Researcher: The target is ATP:cob(I)alamin adenosyltransferase from Pseudomonadota: MRRTVMRRHDIFMLICSAEFAPPDDPLMSETAREGNEVMQLTSRQAQAILDGGEAKANELGLPVVVAVLDAGAHLKAFRRMDGAVLASIDIAIRKATTAALFQANSEAVWEYCKPGAPAQGLQLTNGGLATFGGGIPLRSLDGTVIGALGVSGGAVSQDIEVAQAALGAFENLIR

The starting antibody Fv, numbered sequentially along each chain, is: VH: DVQLQESGPGLVKPSQSLSLTCTVTGYTYTILTFFNWIRQFPGNKLEWMGYISFQDDIYYNPSLKSRISITRDTSKNQFFLQLNSVTTEDTATYYCAIYGNNQDYWGQGTLVTVSA VL: DIVLTQSPTIMSVSPGEKVTLTCSASSSVNDKDMYWYQQKPGSSPKVWIYSTSILESGVPARFSGSGSGTSYSLTISSMEAEDAASYFCLQSEGATRTFGGGTKLELK

Co-folded model of the target and the binder:
Amino acid sequence: MRRTVMRRHDIFMLICSAEFAPPDDPLMSETAREGNEVMQLTSRQAQAILDGGEAKANELGLPVVVAVLDAGAHLKAFRRMDGAVLASIDIAIRKATTAALFQANSEAVWEYCKPGAPAQGLQLTNGGLATFGGGIPLRSLDGTVIGALGVSGGAVSQDIEVAQAALGAFENLIR
Amino acid sequence: DVQLQESGPGLVKPSQSLSLTCTVTGYTYTILTFFNWIRQFPGNKLEWMGYISFQDDIYYNPSLKSRISITRDTSKNQFFLQLNSVTTEDTATYYCAIYGNNQDYWGQGTLVTVSA
Amino acid sequence: DIVLTQSPTIMSVSPGEKVTLTCSASSSVNDKDMYWYQQKPGSSPKVWIYSTSILESGVPARFSGSGSGTSYSLTISSMEAEDAASYFCLQSEGATRTFGGGTKLELK
Repeated sequence: MRRTVMRRHDIFMLICSAEFAPPDDPLMSETAREGNEVMQLTSRQAQAILDGGEAKANELGLPVVVAVLDAGAHLKAFRRMDGAVLASIDIAIRKATTAALFQANSEAVWEYCKPGAPAQGLQLTNGGLATFGGGIPLRSLDGTVIGALGVSGGAVSQDIEVAQAALGAFENLIR
Repeated sequence: DVQLQESGPGLVKPSQSLSLTCTVTGYTYTILTFFNWIRQFPGNKLEWMGYISFQDDIYYNPSLKSRISITRDTSKNQFFLQLNSVTTEDTATYYCAIYGNNQDYWGQGTLVTVSA
Repeated sequence: DIVLTQSPTIMSVSPGEKVTLTCSASSSVNDKDMYWYQQKPGSSPKVWIYSTSILESGVPARFSGSGSGTSYSLTISSMEAEDAASYFCLQSEGATRTFGGGTKLELK
């Protein structure tokens, strides 16, 4: 009996990765490997993002939640600091989800969905979108979005500071 | 690098139409992209004229609604301003601008003078 | 439409002094929809502060923004020569956008 809590995106991504493993052909393997390296967020990168965010949060004296998603908006890594508000668990995930799906900082979505805007109510779709700061897409060197991070725990401005530090850790690593 | 460049005539006669083109390079559009026209009058006052969104939602400044048209051509990375029935009060520097990801990108502006 | 009023039109400030620029709205504005732009001579305006209080990337920490309802401000904790520019508030409630008249900030 299959558990209904497992998301279809998690299953699909796992199946697709297995189906597209590099072939025996050295040229195909090298091309596929190079493409995968550019197109995929690694566990090492995700941990650096969590570490960079937590370090900044500690400087501010602010316990936060940091969430890291892959390009499909599936959870890649997560850290809840002791003392973080419980609501920040979902809020950090929703900020990262918003950034992954719209390929933009989470607060940029507000302009499209605010009262009177073209898509008023958009924030109620996609399981709920966070249209305020703290979500940032993760880009490879060629500009492709390969994941997203989200931070929640303090004032929106503080969440942005922590998110920017986490992004900086990622950018230092890929340089 | 993202660049926006306004082009079009610098001199327009009263009662005629003002037509400008904005050419965009180096920007990757998203559903959140808004293509704006803004003008700055002598004396520095700024006026937002309107936008067209990536999904072709169009909104104009109510003061211009009867005279303004904003359109885009996705195949050429361009968007356009037409302002009909101009008067000398429409003399201004016209900017095109894209807003996205909490950053905006503006062209350098082009002066359009309306005079007989 | 909402009218944004910035006074004075020109403000002269000595180096190191605290600066406060004000923007008054004719009716209440959602603070998520309040912006500040900086414009230097010969250049186009740039977003400097968004959502009332959030600094754009690259803006020095000496800048801050605050306000709610009909009263908003931009503060520079210690005036520097590079801060001399025109500053415009903007509100974007709904689909329309309105600029304030601007304040030219000069170094004494």

Modeller: All structures and binding effects here are predictions from computer-modelled interfaces, not measurements.

Researcher: Heavy-chain F34 rests against target E111 and Y112, while light-chain G94 grazes target K114, P115 and G116. Does F34S/G94Y change the antibody's hold?

Modeller: Not really; predicted binding is similar, so the parent stays. S34 loses contact while Y94 meets target P115, possibly offsetting the loss.

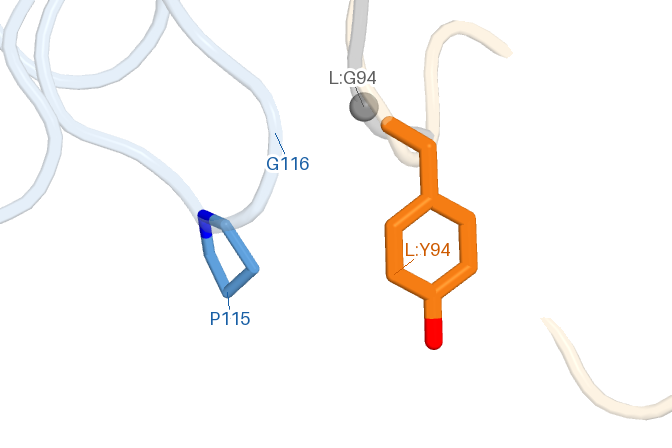
Light-chain G94Y near target P115 and G116, with the old side chain gray, the new orange and target residues blue. In every panel, a dashed line is a polar contact in that particular model; a bond that most other predictions lack is treated as absent in the text.

Researcher: Light-chain Y35 and S92 hydrogen-bond to target E111 and K114 respectively. Is light-chain Y35K/S92N/G94A predicted to bind more strongly?

Modeller: No, it appears weaker. The mutant cannot be placed reliably, so disruption of those bonds is only a plausible explanation.

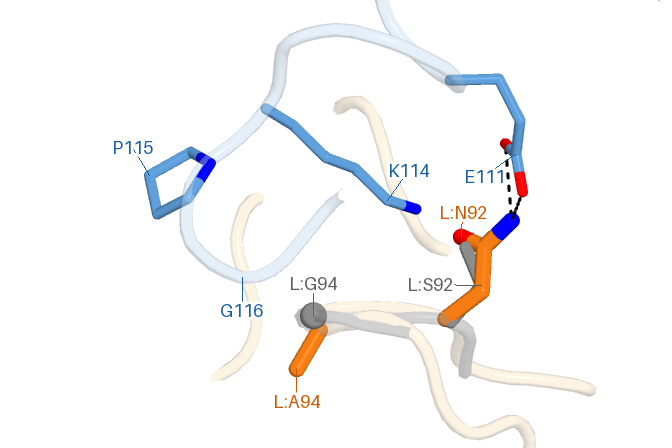
Light-chain S92N/G94A near target E111, K114, P115 and G116.

Researcher: Heavy-chain D57 hydrogen-bonds to target Y112 and touches P118. Where does heavy-chain F34L/D57I stand against the parent?

Modeller: Behind it in predicted binding, with uncertain geometry. Both mutations alter partners of target Y112, and either could be responsible.

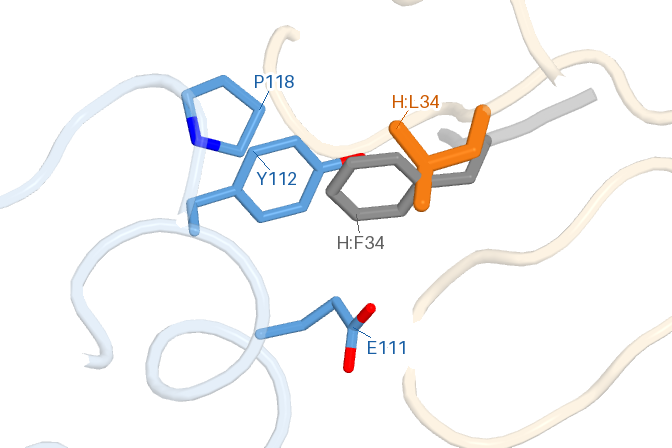
Heavy-chain F34L near target E111, Y112 and P118.

Researcher: Light-chain D33 hydrogen-bonds to target W110 and salt-bridges K114. What happens with light-chain D33A/Y35F, which also removes the hydroxyl facing target E111?

Modeller: Predicted binding gets much weaker. No dependable structure emerges, but stripping away those polar groups probably costs their bonds.

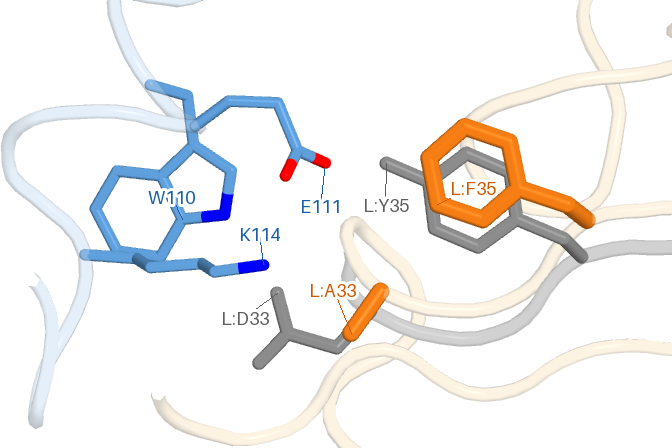
Light-chain D33A/Y35F near target W110, E111 and K114.

Researcher: Heavy-chain N102 hydrogen-bonds to target E107 and touches A108. Does N102L, together with light-chain G94R, disrupt association?

Modeller: No, predicted association improves, and this becomes the parent. L102 lies against target N105, E107 and A108, while R94 only skims P115 and G116. Leucine's packing may outweigh the lost bond, though neither mutation is isolated.

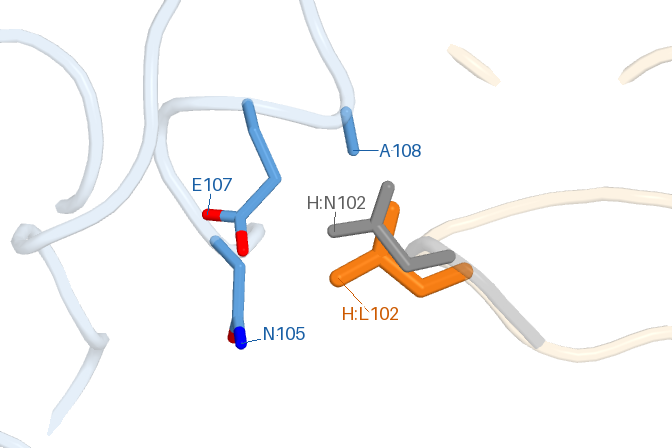
Heavy-chain N102L near target N105, E107 and A108.

Researcher: Light-chain K32 touches target W110, light-chain Y50 hydrogen-bonds to target E107, and light-chain S51 has no lasting contact. Does K32R/Y50R/S51R change the hold?

Modeller: Yes, it is predicted to hold better, and becomes the parent. R32 keeps target W110 and bonds to the T131 backbone. R50 salt-bridges target E107; R51 bridges both E107 and E111 and bonds to the E107 backbone. Positive charge likely suits this acidic helix.

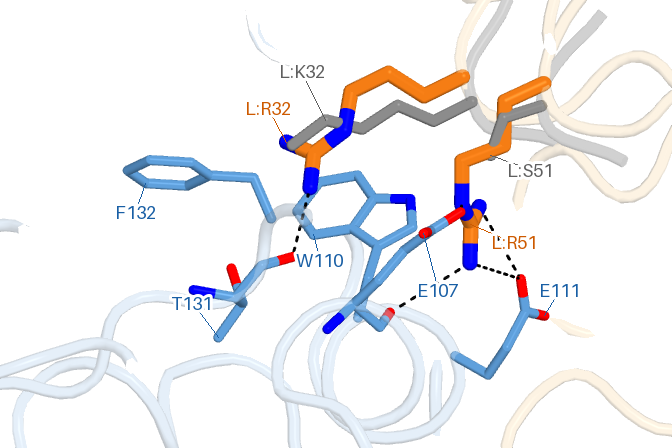
Light-chain K32R/S51R near target E107, W110, E111 and T131.

Researcher: Heavy-chain S53 has no stable target partner. Does S53T bind more strongly when paired with light-chain R32L, replacing the arginine at target W110 and T131?

Modeller: No, it is predicted to bind more weakly. T53 brushes target P118. L32 still meets target W110 but loses the T131 bond, a likely cost.

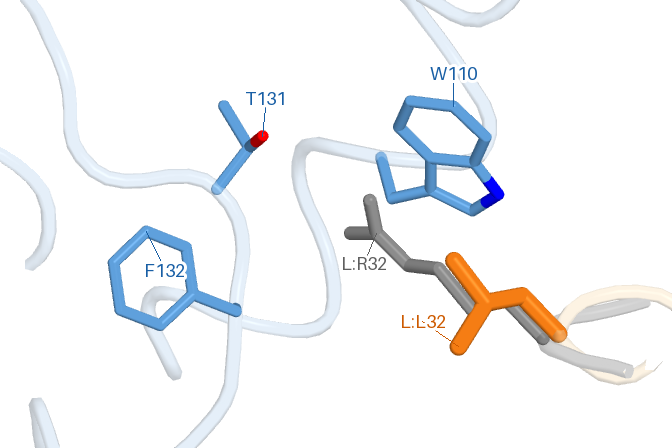
Light-chain R32L near target W110, T131 and F132.

Researcher: Heavy-chain T30 makes no consistent contact, whereas light-chain D33 engages target W110 and K114. Where does T30Y/D33M stand?

Modeller: Far behind the parent in the predictions, with no trustworthy placement. Methionine, like alanine, cannot reproduce aspartate's salt bridge, which may explain both results.

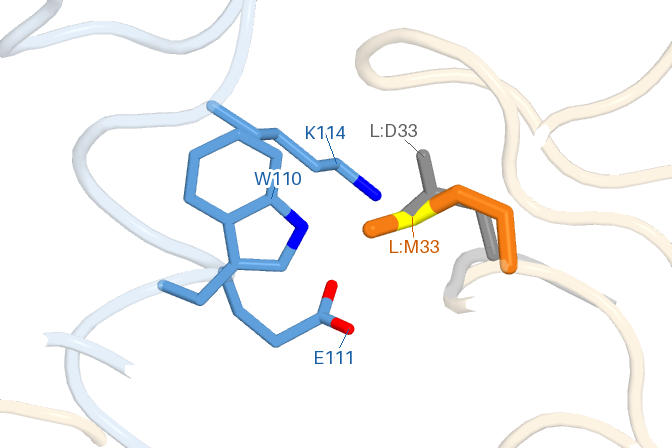
Light-chain D33M near target W110, E111 and K114.

Researcher: Heavy-chain I31 nestles against target F102 and Y112; heavy-chain N101 touches target A104 and bonds to the N105 backbone. What happens with I31E/N101F?

Modeller: Computed binding falls sharply, and the arrangement is unresolved. Charge may suit the aromatic patch poorly, and phenylalanine lacks asparagine's hydrogen-bonding amide.

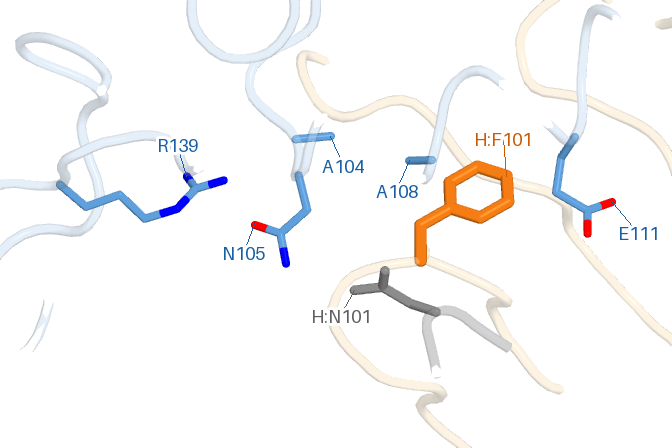
Heavy-chain N101F near target A104, N105 and A108.

Researcher: Heavy-chain Y59 and Y99 lean on target P118 and E111 respectively. Does Y59W/Y99L disrupt association?

Modeller: Yes, severely, according to the prediction. Without a reliable complex, the contacts cannot explain why.

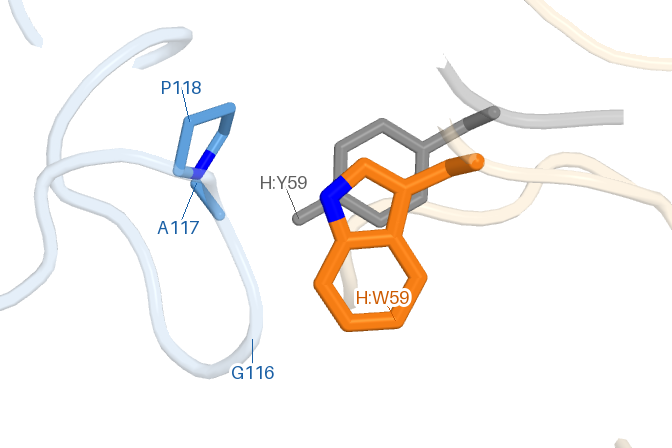
Heavy-chain Y59W near target G116, A117 and P118.

Researcher: Heavy-chain D57T/N101Y replaces the hydrogen-bond partners of target Y112 and N105. Does the hold change?

Modeller: Yes, the predicted hold is far weaker, and the geometry uncertain. Tyrosine, like phenylalanine, may be too bulky at heavy-chain 101, though D57T could also contribute.

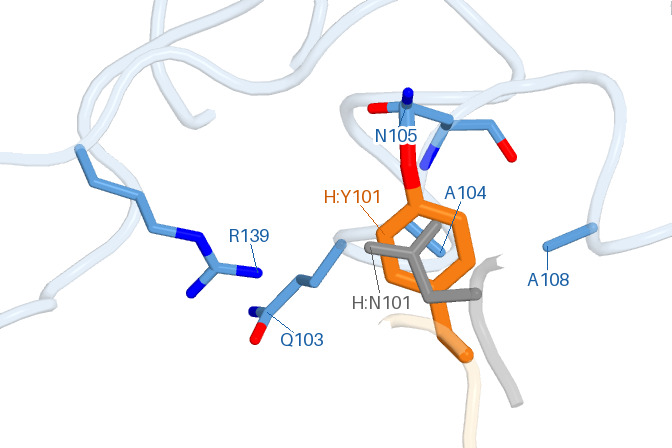
Heavy-chain N101Y near target A104, N105 and R139.

Researcher: Heavy-chain Q55 grazes target Y112, and light-chain R51 pairs with target E107 and E111. Is Q55Y/R51M predicted to bind more strongly?

Modeller: No, it appears weaker. Y55 settles against target Y112 and M51 touches E107, but the salt bridges from light-chain positions 50 and 51 disappear. Packing seems a poor substitute for them.

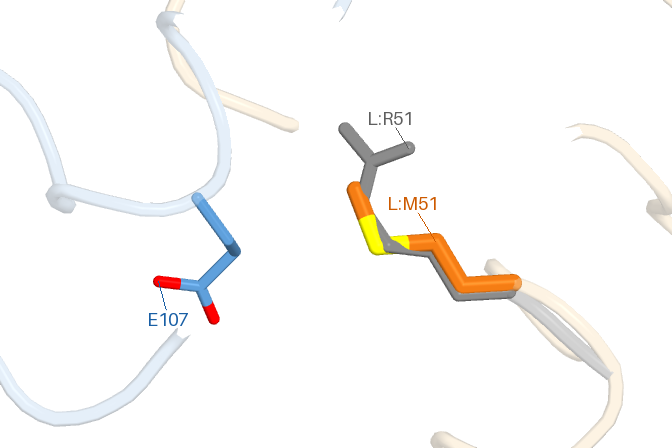
Light-chain R51M near target E107, with the old binder laid onto the new pose.

Researcher: Light-chain Y35 bonds to target E111, and light-chain R50 to target E107. Where does Y35R/R50Y stand?

Modeller: Far behind the parent in modelled binding. Both new residues scarcely reach their glutamates. Arginine near an acid apparently helps only when the geometry fits.

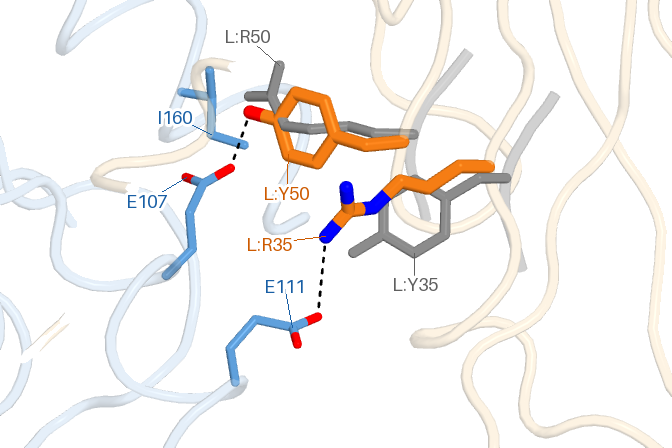
Light-chain Y35R/R50Y near target E107, E111 and I160.

Researcher: Heavy-chain L32 sits among target F102, A108, V109 and Y112. What happens with heavy-chain L32W/F34R plus light-chain R32W, which also changes partners of target E111 and W110?

Modeller: Predicted binding weakens greatly, leaving no credible placement. Tryptophan may overcrowd leucine's hydrophobic site, but the mutations cannot be separated.

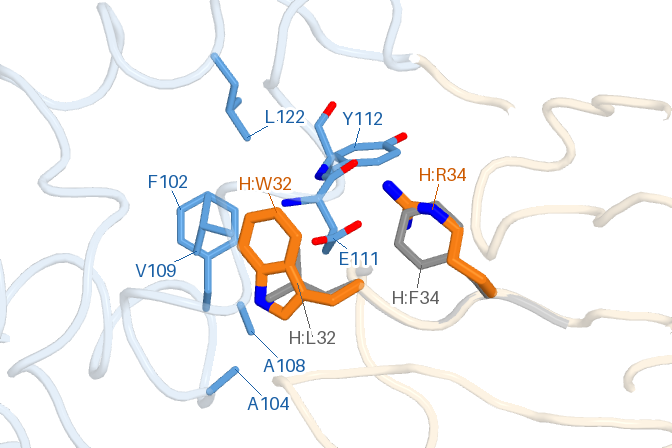
Heavy-chain L32W/F34R near target F102, V109, E111 and Y112, with the mutant laid onto the parent's pose.

Researcher: Light-chain R32 and S92 hydrogen-bond to target T131 and K114 respectively. Does R32S/S92G disrupt association?

Modeller: Yes, predicted association weakens. S32 still touches target W110, and G92 keeps its backbone bond to target K114. The lost side-chain bonds probably matter.

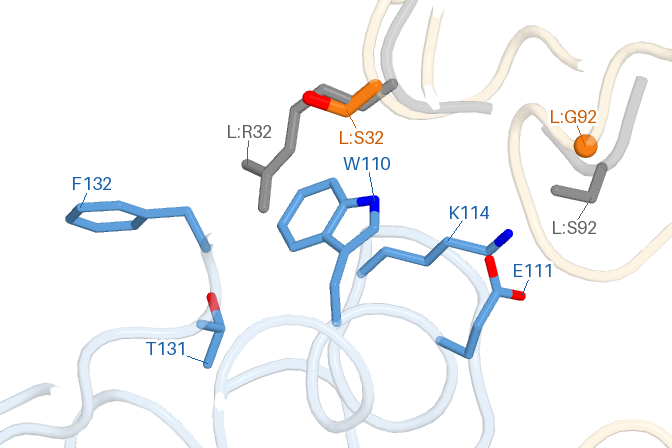
Light-chain R32S/S92G near target W110, K114 and T131.

Researcher: Heavy-chain Y99 touches target E111; light-chain E56 has no persistent contact. Does Y99R/E56M change the hold?

Modeller: Yes, it is expected to hold better, and becomes the parent. Neither new residue steadily contacts the target. Heavy-chain N101 gains a bond to target N105, while heavy-chain L102 leaves target A108, so the contacts offer no clear explanation.

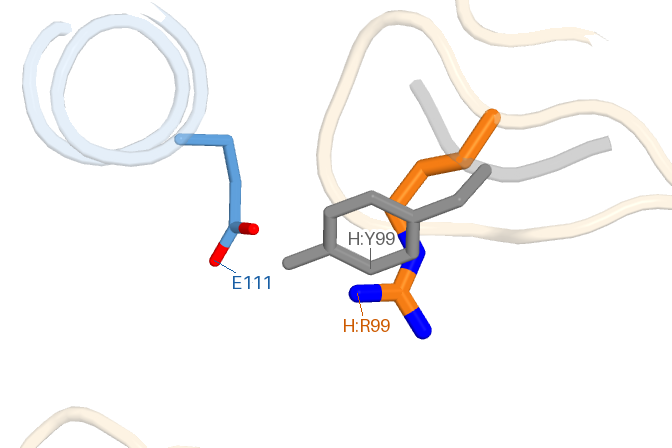
Heavy-chain Y99R near target E111.

Researcher: Heavy-chain I31D/N101K with light-chain Y35F alters partners of target F102, Y112, N105 and E111. Is it predicted to bind more strongly?

Modeller: No, it appears far weaker. D31 loses target F102 and only brushes Y112, K101 trades its bonds for proximity to target R139, and F35 cannot hydrogen-bond to target E111. Lost contacts and charge repulsion probably combine.

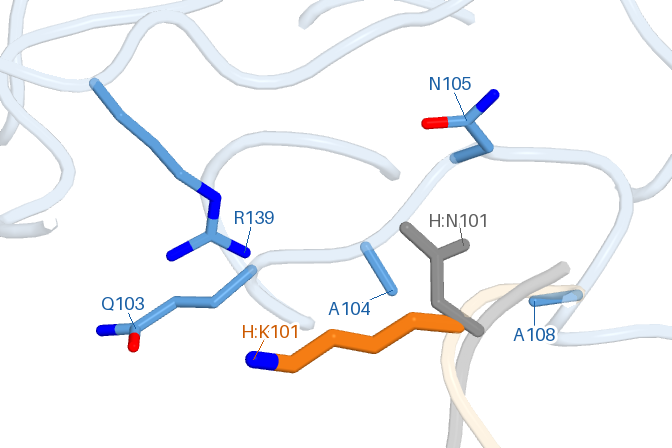
Heavy-chain N101K near target A104, N105 and R139.

Researcher: Which design is best overall?

Modeller: The one carrying heavy-chain Y99R/N102L and light-chain K32R/Y50R/S51R/E56M/G94R. It has a confidently modelled interface and far better predicted binding than the start: VH: DVQLQESGPGLVKPSQSLSLTCTVTGYTYTILTFFNWIRQFPGNKLEWMGYISFQDDIYYNPSLKSRISITRDTSKNQFFLQLNSVTTEDTATYYCAIRGNLQDYWGQGTLVTVSA VL: DIVLTQSPTIMSVSPGEKVTLTCSASSSVNDRDMYWYQQKPGSSPKVWIRRTSILMSGVPARFSGSGSGTSYSLTISSMEAEDAASYFCLQSERATRTFGGGTKLELK

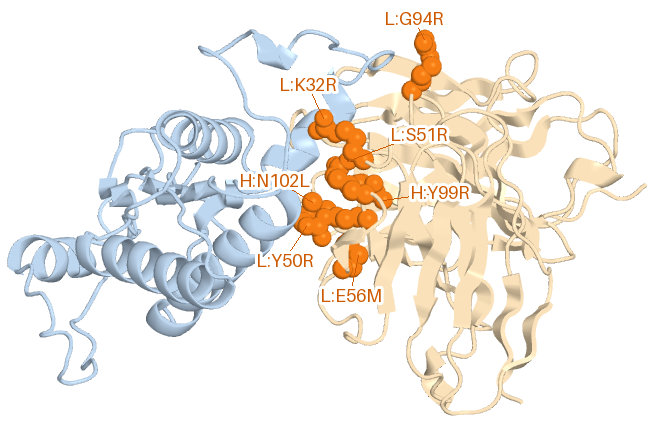
The final complex, with the target pale blue, the binder pale orange and side chains differing from the start as orange spheres.

Researcher: What does this target want from a binder?

Modeller: The predictions favor well-placed positive charge around target E107 and E111: light-chain arginines at 50, 51 and 97, supported by the light-chain Y35 hydroxyl. They also favor light-chain R32 reaching the target T131 backbone, light-chain D33 bonding to target W110 and K114, and light-chain S92 bonding to that same lysine.

On the heavy chain, they favor aliphatic I31 and L32 against target F102 and Y112, compact polar N101 at target N105, and L102 alongside. Heavy-chain D57 and Y59 remain against target P118.

They disfavor acids at heavy-chain 31, aromatics or lysine at heavy-chain 101, tryptophan at heavy-chain 32, and removing the light-chain polar bonds. Every mutant combines mutations, so these preferences for individual positions remain inferences.